# Reshaping an antibody against an SCP-2 sterol transfer family protein

The target is an SCP-2 sterol transfer family protein from Pseudomonadota.

Target sequence: MADLFSDEWMKGFMEEWNKEPELSDALAQINFNTVIAYGMDGDDQPLGMMVIENGKAISAGSYDGSTELNWDLRASPDSWNKWLKKGLGMMGLGMAYTSRKLKFNIGDYMAMIKDPRMASPFVKSFTVMGRVG

Starting antibody Fv: VH: EVQLVQSGAEVKKPGSSVKVSCKASGGTLSNHAVSWVRQAPGQGLEWMGGIISIYGYTNYAQKFQGRVTITADESTSTAYMELSSLRSEDTAVYYCARGINRFLQTIDSWGQGTLVTVSS VL: NFMLTQPHSVSESPGKTVTISCTRSSGSIGDDNVYWYQQRPGSAPTTVIYRNDERASGVPDRFSGSIDSSSNSASLTISGLKTEDEADYYCQSDDDSNETVVFGGGTKLTVL

Structure prediction before any mutation:
Amino acid sequence: MADLFSDEWMKGFMEEWNKEPELSDALAQINFNTVIAYGMDGDDQPLGMMVIENGKAISAGSYDGSTELNWDLRASPDSWNKWLKKGLGMMGLGMAYTSRKLKFNIGDYMAMIKDPRMASPFVKSFTVMGRVG
Amino acid sequence: EVQLVQSGAEVKKPGSSVKVSCKASGGTLSNHAVSWVRQAPGQGLEWMGGIISIYGYTNYAQKFQGRVTITADESTSTAYMELSSLRSEDTAVYYCARGINRFLQTIDSWGQGTLVTVSS
Amino acid sequence: NFMLTQPHSVSESPGKTVTISCTRSSGSIGDDNVYWYQQRPGSAPTTVIYRNDERASGVPDRFSGSIDSSSNSASLTISGLKTEDEADYYCQSDDDSNETVVFGGGTKLTVL
Repeated sequence: MADLFSDEWMKGFMEEWNKEPELSDALAQINFNTVIAYGMDGDDQPLGMMVIENGKAISAGSYDGSTELNWDLRASPDSWNKWLKKGLGMMGLGMAYTSRKLKFNIGDYMAMIKDPRMASPFVKSFTVMGRVG
Repeated sequence: EVQLVQSGAEVKKPGSSVKVSCKASGGTLSNHAVSWVRQAPGQGLEWMGGIISIYGYTNYAQKFQGRVTITADESTSTAYMELSSLRSEDTAVYYCARGINRFLQTIDSWGQGTLVTVSS
Repeated sequence: NFMLTQPHSVSESPGKTVTISCTRSSGSIGDDNVYWYQQRPGSAPTTVIYRNDERASGVPDRFSGSIDSSSNSASLTISGLKTEDEADYYCQSDDDSNETVVFGGGTKLTVL
């Protein structure tokens, strides 16, 4: 099993992202383009990144230290591990954000959550993370 | 400031169902998590489940799964909790609670409560 | 899943200070925010403390909340007790992984 957010893990995540219609197809309907990074709370930089064009992941791997990000998501190893095992639903996402377990170092959580077309796929991405392996 | 007004007390027979309403005035429910919490006589608060209606998302405590249905009507700013197959131990005051935002964890107001008595 | 355990009852004289504990059974008390509710007899609960130590609007500053990691507990402290403080008090935390709202069992405060 590849280490969480490693180059190999991120490439596996890209594969599972593109297989999930509630994620890739749903975001294609709104022409969603973004660069998302993932990492640990307290680290200077994120660990992994993924580029999304029209809802599909087109590249993924280790964060290169310089690519401009739209999203930078941070949590403790324990929190990531729990969410990968159990998933994170819409209510759980809100609980995690409010308690500061999930931090948005870059990205406007409130703007995302107000749009169900973004919020529902975002929540689904946590289930998809749990498929990587 | 939002006020949550619940429907009146009910007396029910075992095996029947009850549907309690919770109407927001001075605010809305659609952009807020709404929880239902009950309290049996002399007992503590027990979370039953909640709804975030803008997402069409509901979640229920395992104890009530299969017996509880939580819904909302955005046009009237009203949430509903229906509990079926009532038993005498379902006698309780049922509260609705609105979260500060789309989450359950920071409650900013409570309804006045609805007493449901289940007796033969 | 975790549970929150409170003493069943506490009592103290007017003008004195009381502390109501809320002990978490598993995981750290600091992992999730703790909320406190007051419920007077015959009334709905009202929020008195949110996010561990923040007083709700209109709550006197003699109410305070705190976290103690060594005992894995939260506390509600009420100083300068008044007879109007006689109520049931509940702590609450969220369990994000199980999407549940966890209440403590409640504490009956009697002001003698």

All structures and binding outcomes here are computed predictions, not measurements.

## VH F to M at position 103; VL T to I at position 100

With each chain numbered sequentially, VH F103 sits in CDR-H3, against target Y109. VL T100, in CDR-L3, grazes target M95.

These replacements yield a binder predicted to grip about as firmly as the start, which remains the working design. VH M103 also reaches target M90, L93, G94 and I113, but the added contacts bring no evident gain.

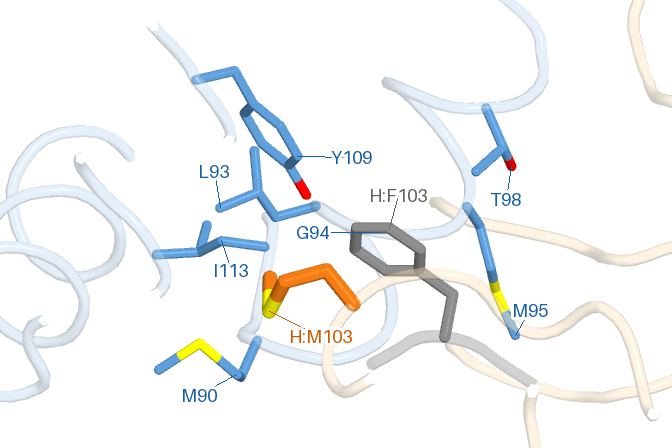
VH F to M at position 103 near target M90, Y109 and I113, with the old side chain gray, the new one orange and the target blue. These views use one predicted model apiece and draw its polar contacts as dashes; the description keeps to bonds found in a majority of the models.

## VH I to T at position 52, Y to A at 57; VL D to T at position 94, D to E at 95

In CDR-H2, VH I52 and Y57 cover target M90 and M91. VL D94 meets target M95, which VL D95 only brushes.

For predicted binding, this set is highly detrimental. No reliable pose emerges, perhaps because smaller side chains leave the greasy methionines uncovered.

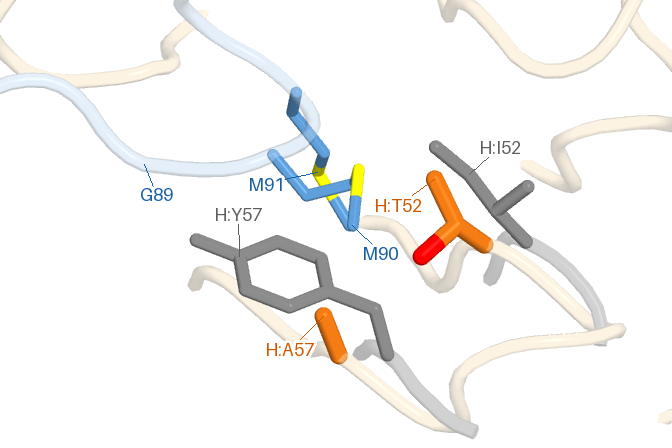
VH Y to A at position 57 and I to T at 52, by target G89, M90 and M91.

## VH N to S at position 59, F to R at 103; VL N to D at position 33, D to Y at 94

VH N59 skims target M91, and VH F103 meets target Y109. VL N33 hydrogen-bonds to the target's T98 backbone, while VL D94 touches target M95.

These changes are expected to leave the antibody binding far less tightly. Its placement is uncertain, though a charged arginine beside a hydrophobic patch is a plausible liability.

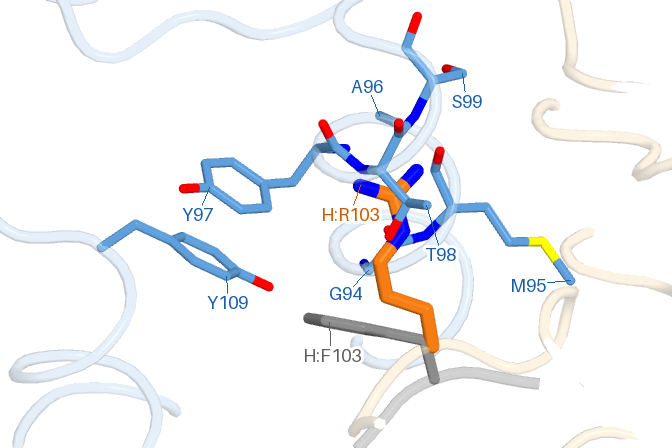
VH F to R at position 103, overlaid on the working design's pose near target M95 and Y109.

## VH Y to F at position 57, T to P at 58, R to F at 102; VL D to F at position 94

VH Y57 spans target G89 through M91, while VH T58 has no stable contact. VH R102 meets target K114, and VL D94 target M95.

This candidate is predicted to bind worse. VH F102 adds target I113 and VL F94 keeps target M95, but VH F57 merely grazes target M91, and VL D96 loses its packing. Those losses may outweigh the gain.

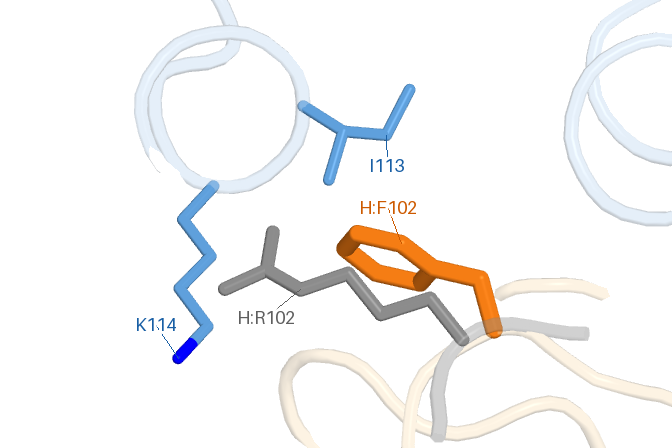
VH R to F at position 102, beside target I113 and K114.

## VH I to E at position 51, Y to F at 55, F to T at 103; VL T to I at position 100

VH Y55 nestles against target M90, P116 and A119 and hydrogen-bonds to the target's I113 backbone. VH F103 meets target Y109, while VH I51 and VL T100 make only glancing contact.

The combination yields a binder with a much weaker predicted grip and no dependable pose. Removing the tyrosine's hydrogen-bonding hydroxyl may contribute.

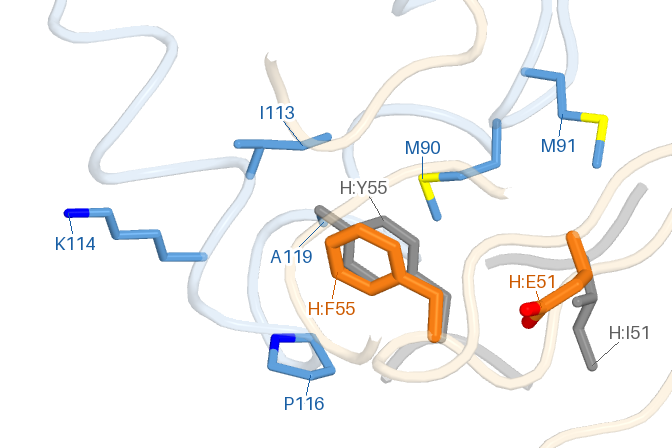
VH Y to F at position 55 and I to E at 51, near target M90, M91 and I113.

## VH Y to L at position 55, L to Y at 104

VH Y55 supplies that same packing and hydrogen bond, whereas VH L104 has no lasting target contact.

As far as modelled binding goes, the pair is strongly detrimental. Without a trustworthy pose, either the lost ring in CDR-H2 or the added bulk in CDR-H3 could be responsible.

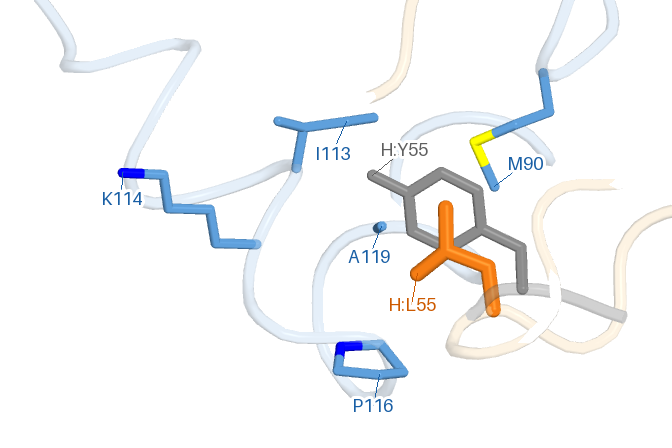
VH Y to L at position 55, among target M90, I113, P116 and A119.

## VH F to L at position 103, Q to P at 105; VL N to D at position 33, D to E at 96

VH F103 touches target Y109, VH Q105 touches target M95, and VL N33 bonds to the target's T98 backbone. VL D96 lies against target G92, M95 and A96 and forms a salt bridge with target K101.

These replacements are predicted to leave the antibody binding far more tightly, and it becomes the working design.

VH L103 now contacts target M90, L93, G94 and I113, while VH P105 covers target M91 and M95. VL E96, one carbon longer, keeps its predecessor's contacts, reaches target L88 and hydrogen-bonds to target W83. VL D33 loses the backbone bond. Better hydrophobic fit and longer reach likely help, though no replacement is tested alone.

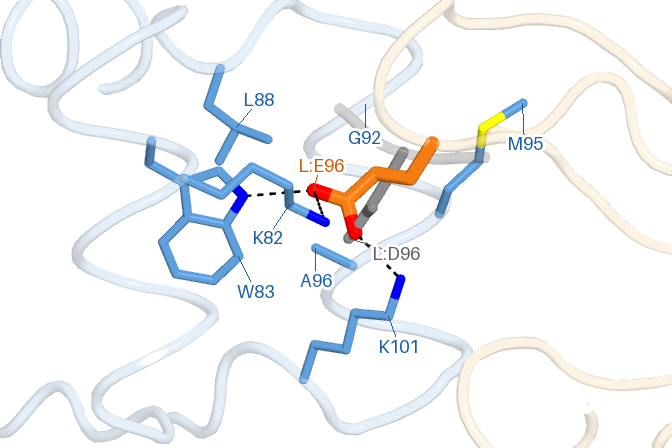
VL D to E at position 96, with target W83, L88, M95 and K101.

## VH Y to F at position 55, Y to T at 57, L to F at 103; VL E to S at position 96

All three VH residues contact target M90, while VL E96 links target W83 and K101.

The candidate is computed to bind far worse. VH F55 keeps its packing but loses the backbone bond, VH T57 scarcely reaches the target, and VH F103 retains only target I113. VL S96 trades the salt bridge for a hydrogen bond. The damage is probably cumulative.

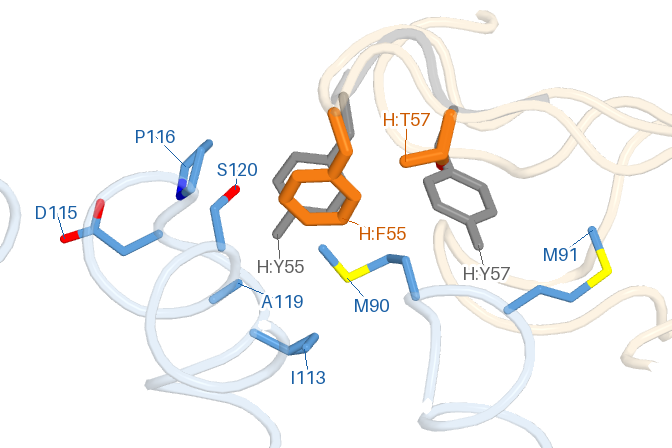
VH Y to F at position 55 and Y to T at 57, near target M90, M91 and I113.

## VH I to Q at position 52, I to P at 54, Y to F at 57; VL S to R at position 97

VH I52 and Y57 cover target M90 and M91. VH I54 brushes target P116, and VL S97 skims target K82 and K86.

This set yields a binder expected to grip far less firmly. VH Q52 keeps both methionines, but VH P54 disengages and VH F57 holds only target M90. VL R97 brings positive charge close to target K86, suggesting repulsion.

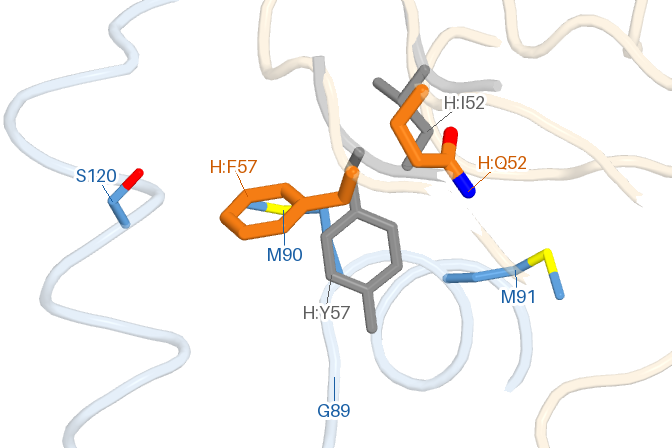
VH I to Q at position 52 and Y to F at 57, by target M90 and M91.

## VH Y to L at position 55; VL D to E at position 32, E to H at 96, E to L at 99

VH Y55 bonds to the target's I113 backbone, and VL D32 and E96 pair with target K101. VL E99 hydrogen-bonds to the backbone of target M90, M91 and G92.

For computed binding, these changes are severely detrimental. No convincing pose remains, plausibly because several polar anchors disappear together.

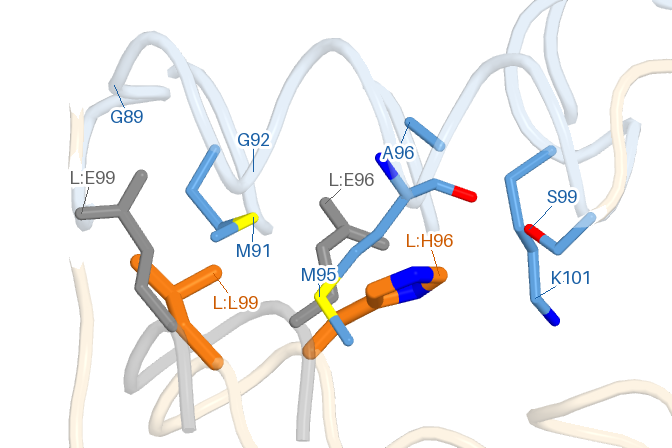
VL E to H at position 96 and E to L at 99, near target M91, G92 and K101.

## VL Y to T at position 35, E to I at 99

VL Y35, in CDR-L1, grazes target T98. VL E99 holds the backbone where the target's M90 helix begins.

The pair is expected to leave the antibody binding much less tightly, and its pose is unresolved. A carboxylate can cap the exposed amides at a helix's start. Isoleucine cannot, which may explain the drop.

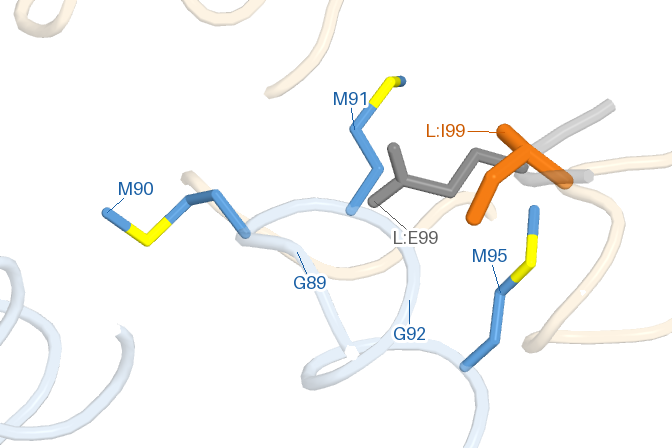
VL E to I at position 99, beside target M90, M91 and G92.

## VH I to L at position 100; VL S to D at position 97

VH I100 has no persistent target contact, and VL S97 lightly touches target K82 and K86.

This candidate is predicted to bind better and becomes the working design. VL D97 forms salt bridges with both lysines, while VH L100 stays uninvolved. Charge complementarity is the likely reason, consistent with arginine's poor showing here.

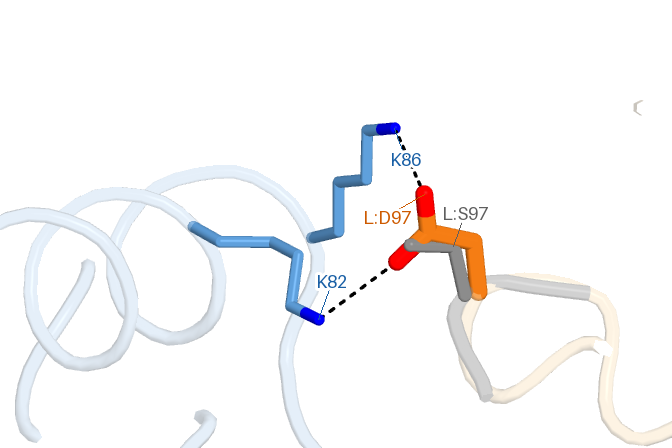
VL S to D at position 97, with target K82 and K86.

## VH L to Y at position 104; VL E to R at position 99

VH L104 now rests against target M95 and T98, while VL E99 caps the target helix.

These replacements yield a binder modelled to grip far less firmly, with no settled pose. Arginine presumably suits the backbone amides poorly, and tyrosine may crowd the interface.

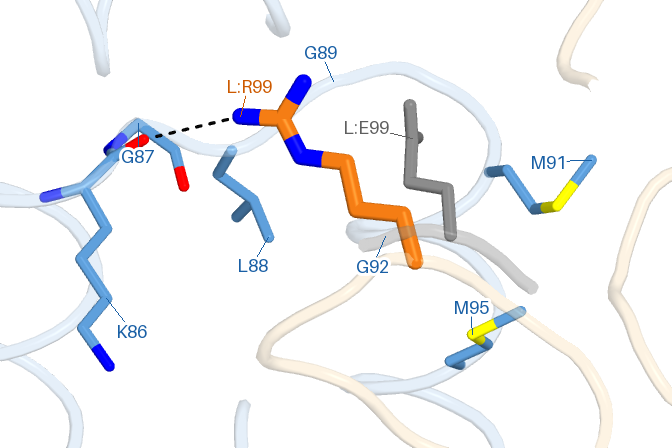
VL E to R at position 99, near target G89, M91 and G92.

## VH V to I at position 34, I to L at 54, L to N at 104; VL V to L at position 101

Neither valine steadily touches the target. VH I54 skims target I113 and P116, and VH L104 contacts target M95 and T98.

For predicted binding, the set is beneficial, giving a new working design. VH N104 hydrogen-bonds to target T98 and the target's G94 backbone, while VH L54 settles against target K114 and P116. These seem the likeliest contributors, since VH I34 and VL L101 make little or no contact.

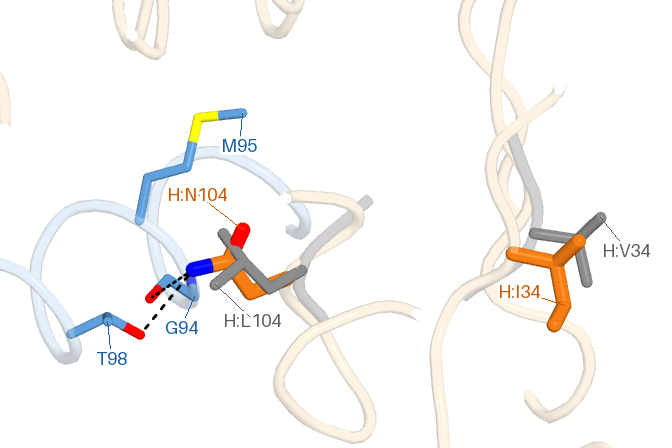
VH L to N at position 104 and V to I at 34, with target G94, M95 and T98.

## VH G to N at position 50, Y to E at 55, L to Y at 103; VL R to S at position 51

VH Y55 and L103 both engage target M90 and I113. VH G50 brushes target M91, and VL R51 grazes target T98.

This candidate is expected to bind far worse. VH N50 presses against target M91, but VH E55 retains only target M90, VH Y103 exchanges target L93 for A119, and VL S51 disengages. Putting a charge where a ring covered hydrophobic surface is probably costly.

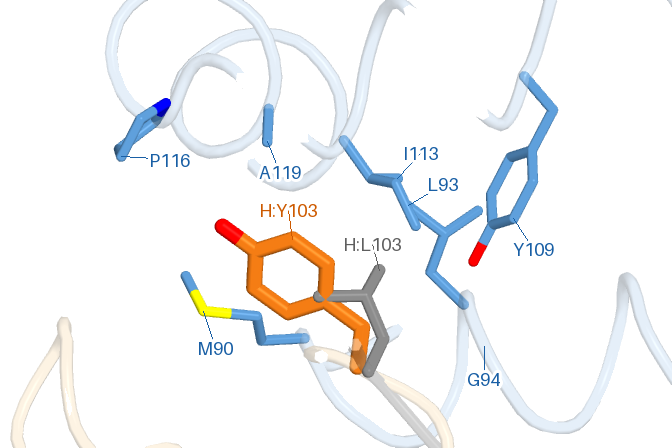
VH L to Y at position 103, among target M90, L93, I113 and A119.

## VH R to I at position 102; VL D to N at position 32

VH R102 lies along target I113 and K114, and VL D32 pairs with target K101.

The replacements are predicted to leave binding about as tight and are not kept. VH I102 preserves the packing, while VL N32 gives up the salt bridge, suggesting that neither charge is essential.

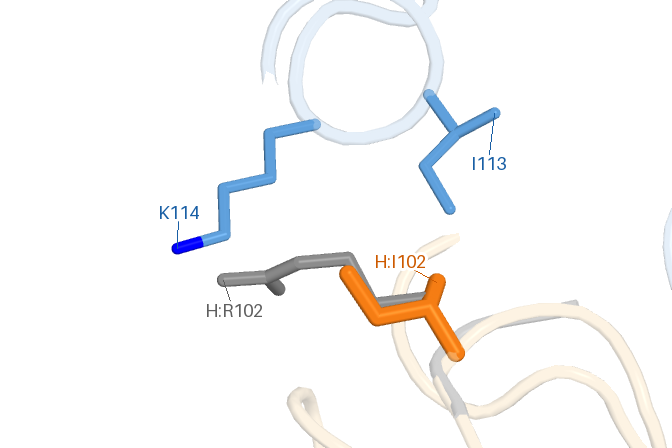
VH R to I at position 102, beside target I113 and K114.

## The final design and what the target wants

The best design combines the three retained sets of replacements. It is predicted to bind far better than the start, with a confidently modelled interface.

Final sequence: VH: EVQLVQSGAEVKKPGSSVKVSCKASGGTLSNHAISWVRQAPGQGLEWMGGIISLYGYTNYAQKFQGRVTITADESTSTAYMELSSLRSEDTAVYYCARGLNRLNPTIDSWGQGTLVTVSS VL: NFMLTQPHSVSESPGKTVTISCTRSSGSIGDDDVYWYQQRPGSAPTTVIYRNDERASGVPDRFSGSIDSSSNSASLTISGLKTEDEADYYCQSDDEDNETLVFGGGTKLTVL

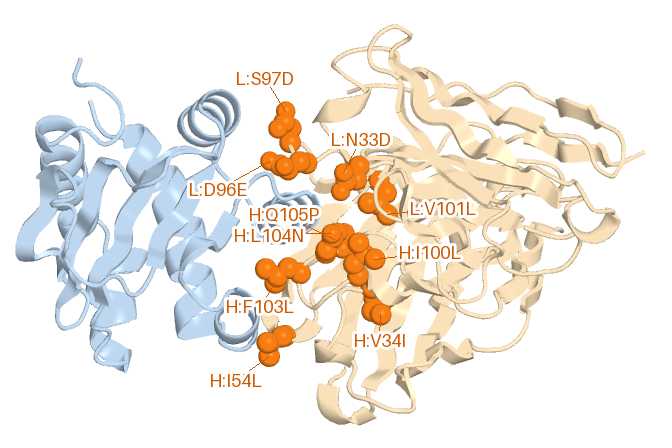
The final complex, with the target pale blue, the binder pale orange and side chains that differ from the start as orange spheres.

The predictions favor hydrophobic cover over target M90, M91, M95 and I113. VH I52, L103 and P105 supply it, alongside VH Y55 and Y57, which also hydrogen-bond to the target backbone. Nearby, they favor leucine at VH 54 and a compact hydrogen-bonding asparagine at VH 104.

In CDR-L3 they favor acids: VL E96 and D97 for target K82, K86 and K101, and VL E99 for the start of the helix. VH 102 and VL 32 appear more tolerant.

Because replacements come in groups, individual preferences remain inferences. Still, the predictions argue against replacing VH Y55 or Y57, putting polar side chains at VH 103 or tyrosine at VH 104, removing the acid at VL 96 or 99, and facing the target's lysines with positive charge.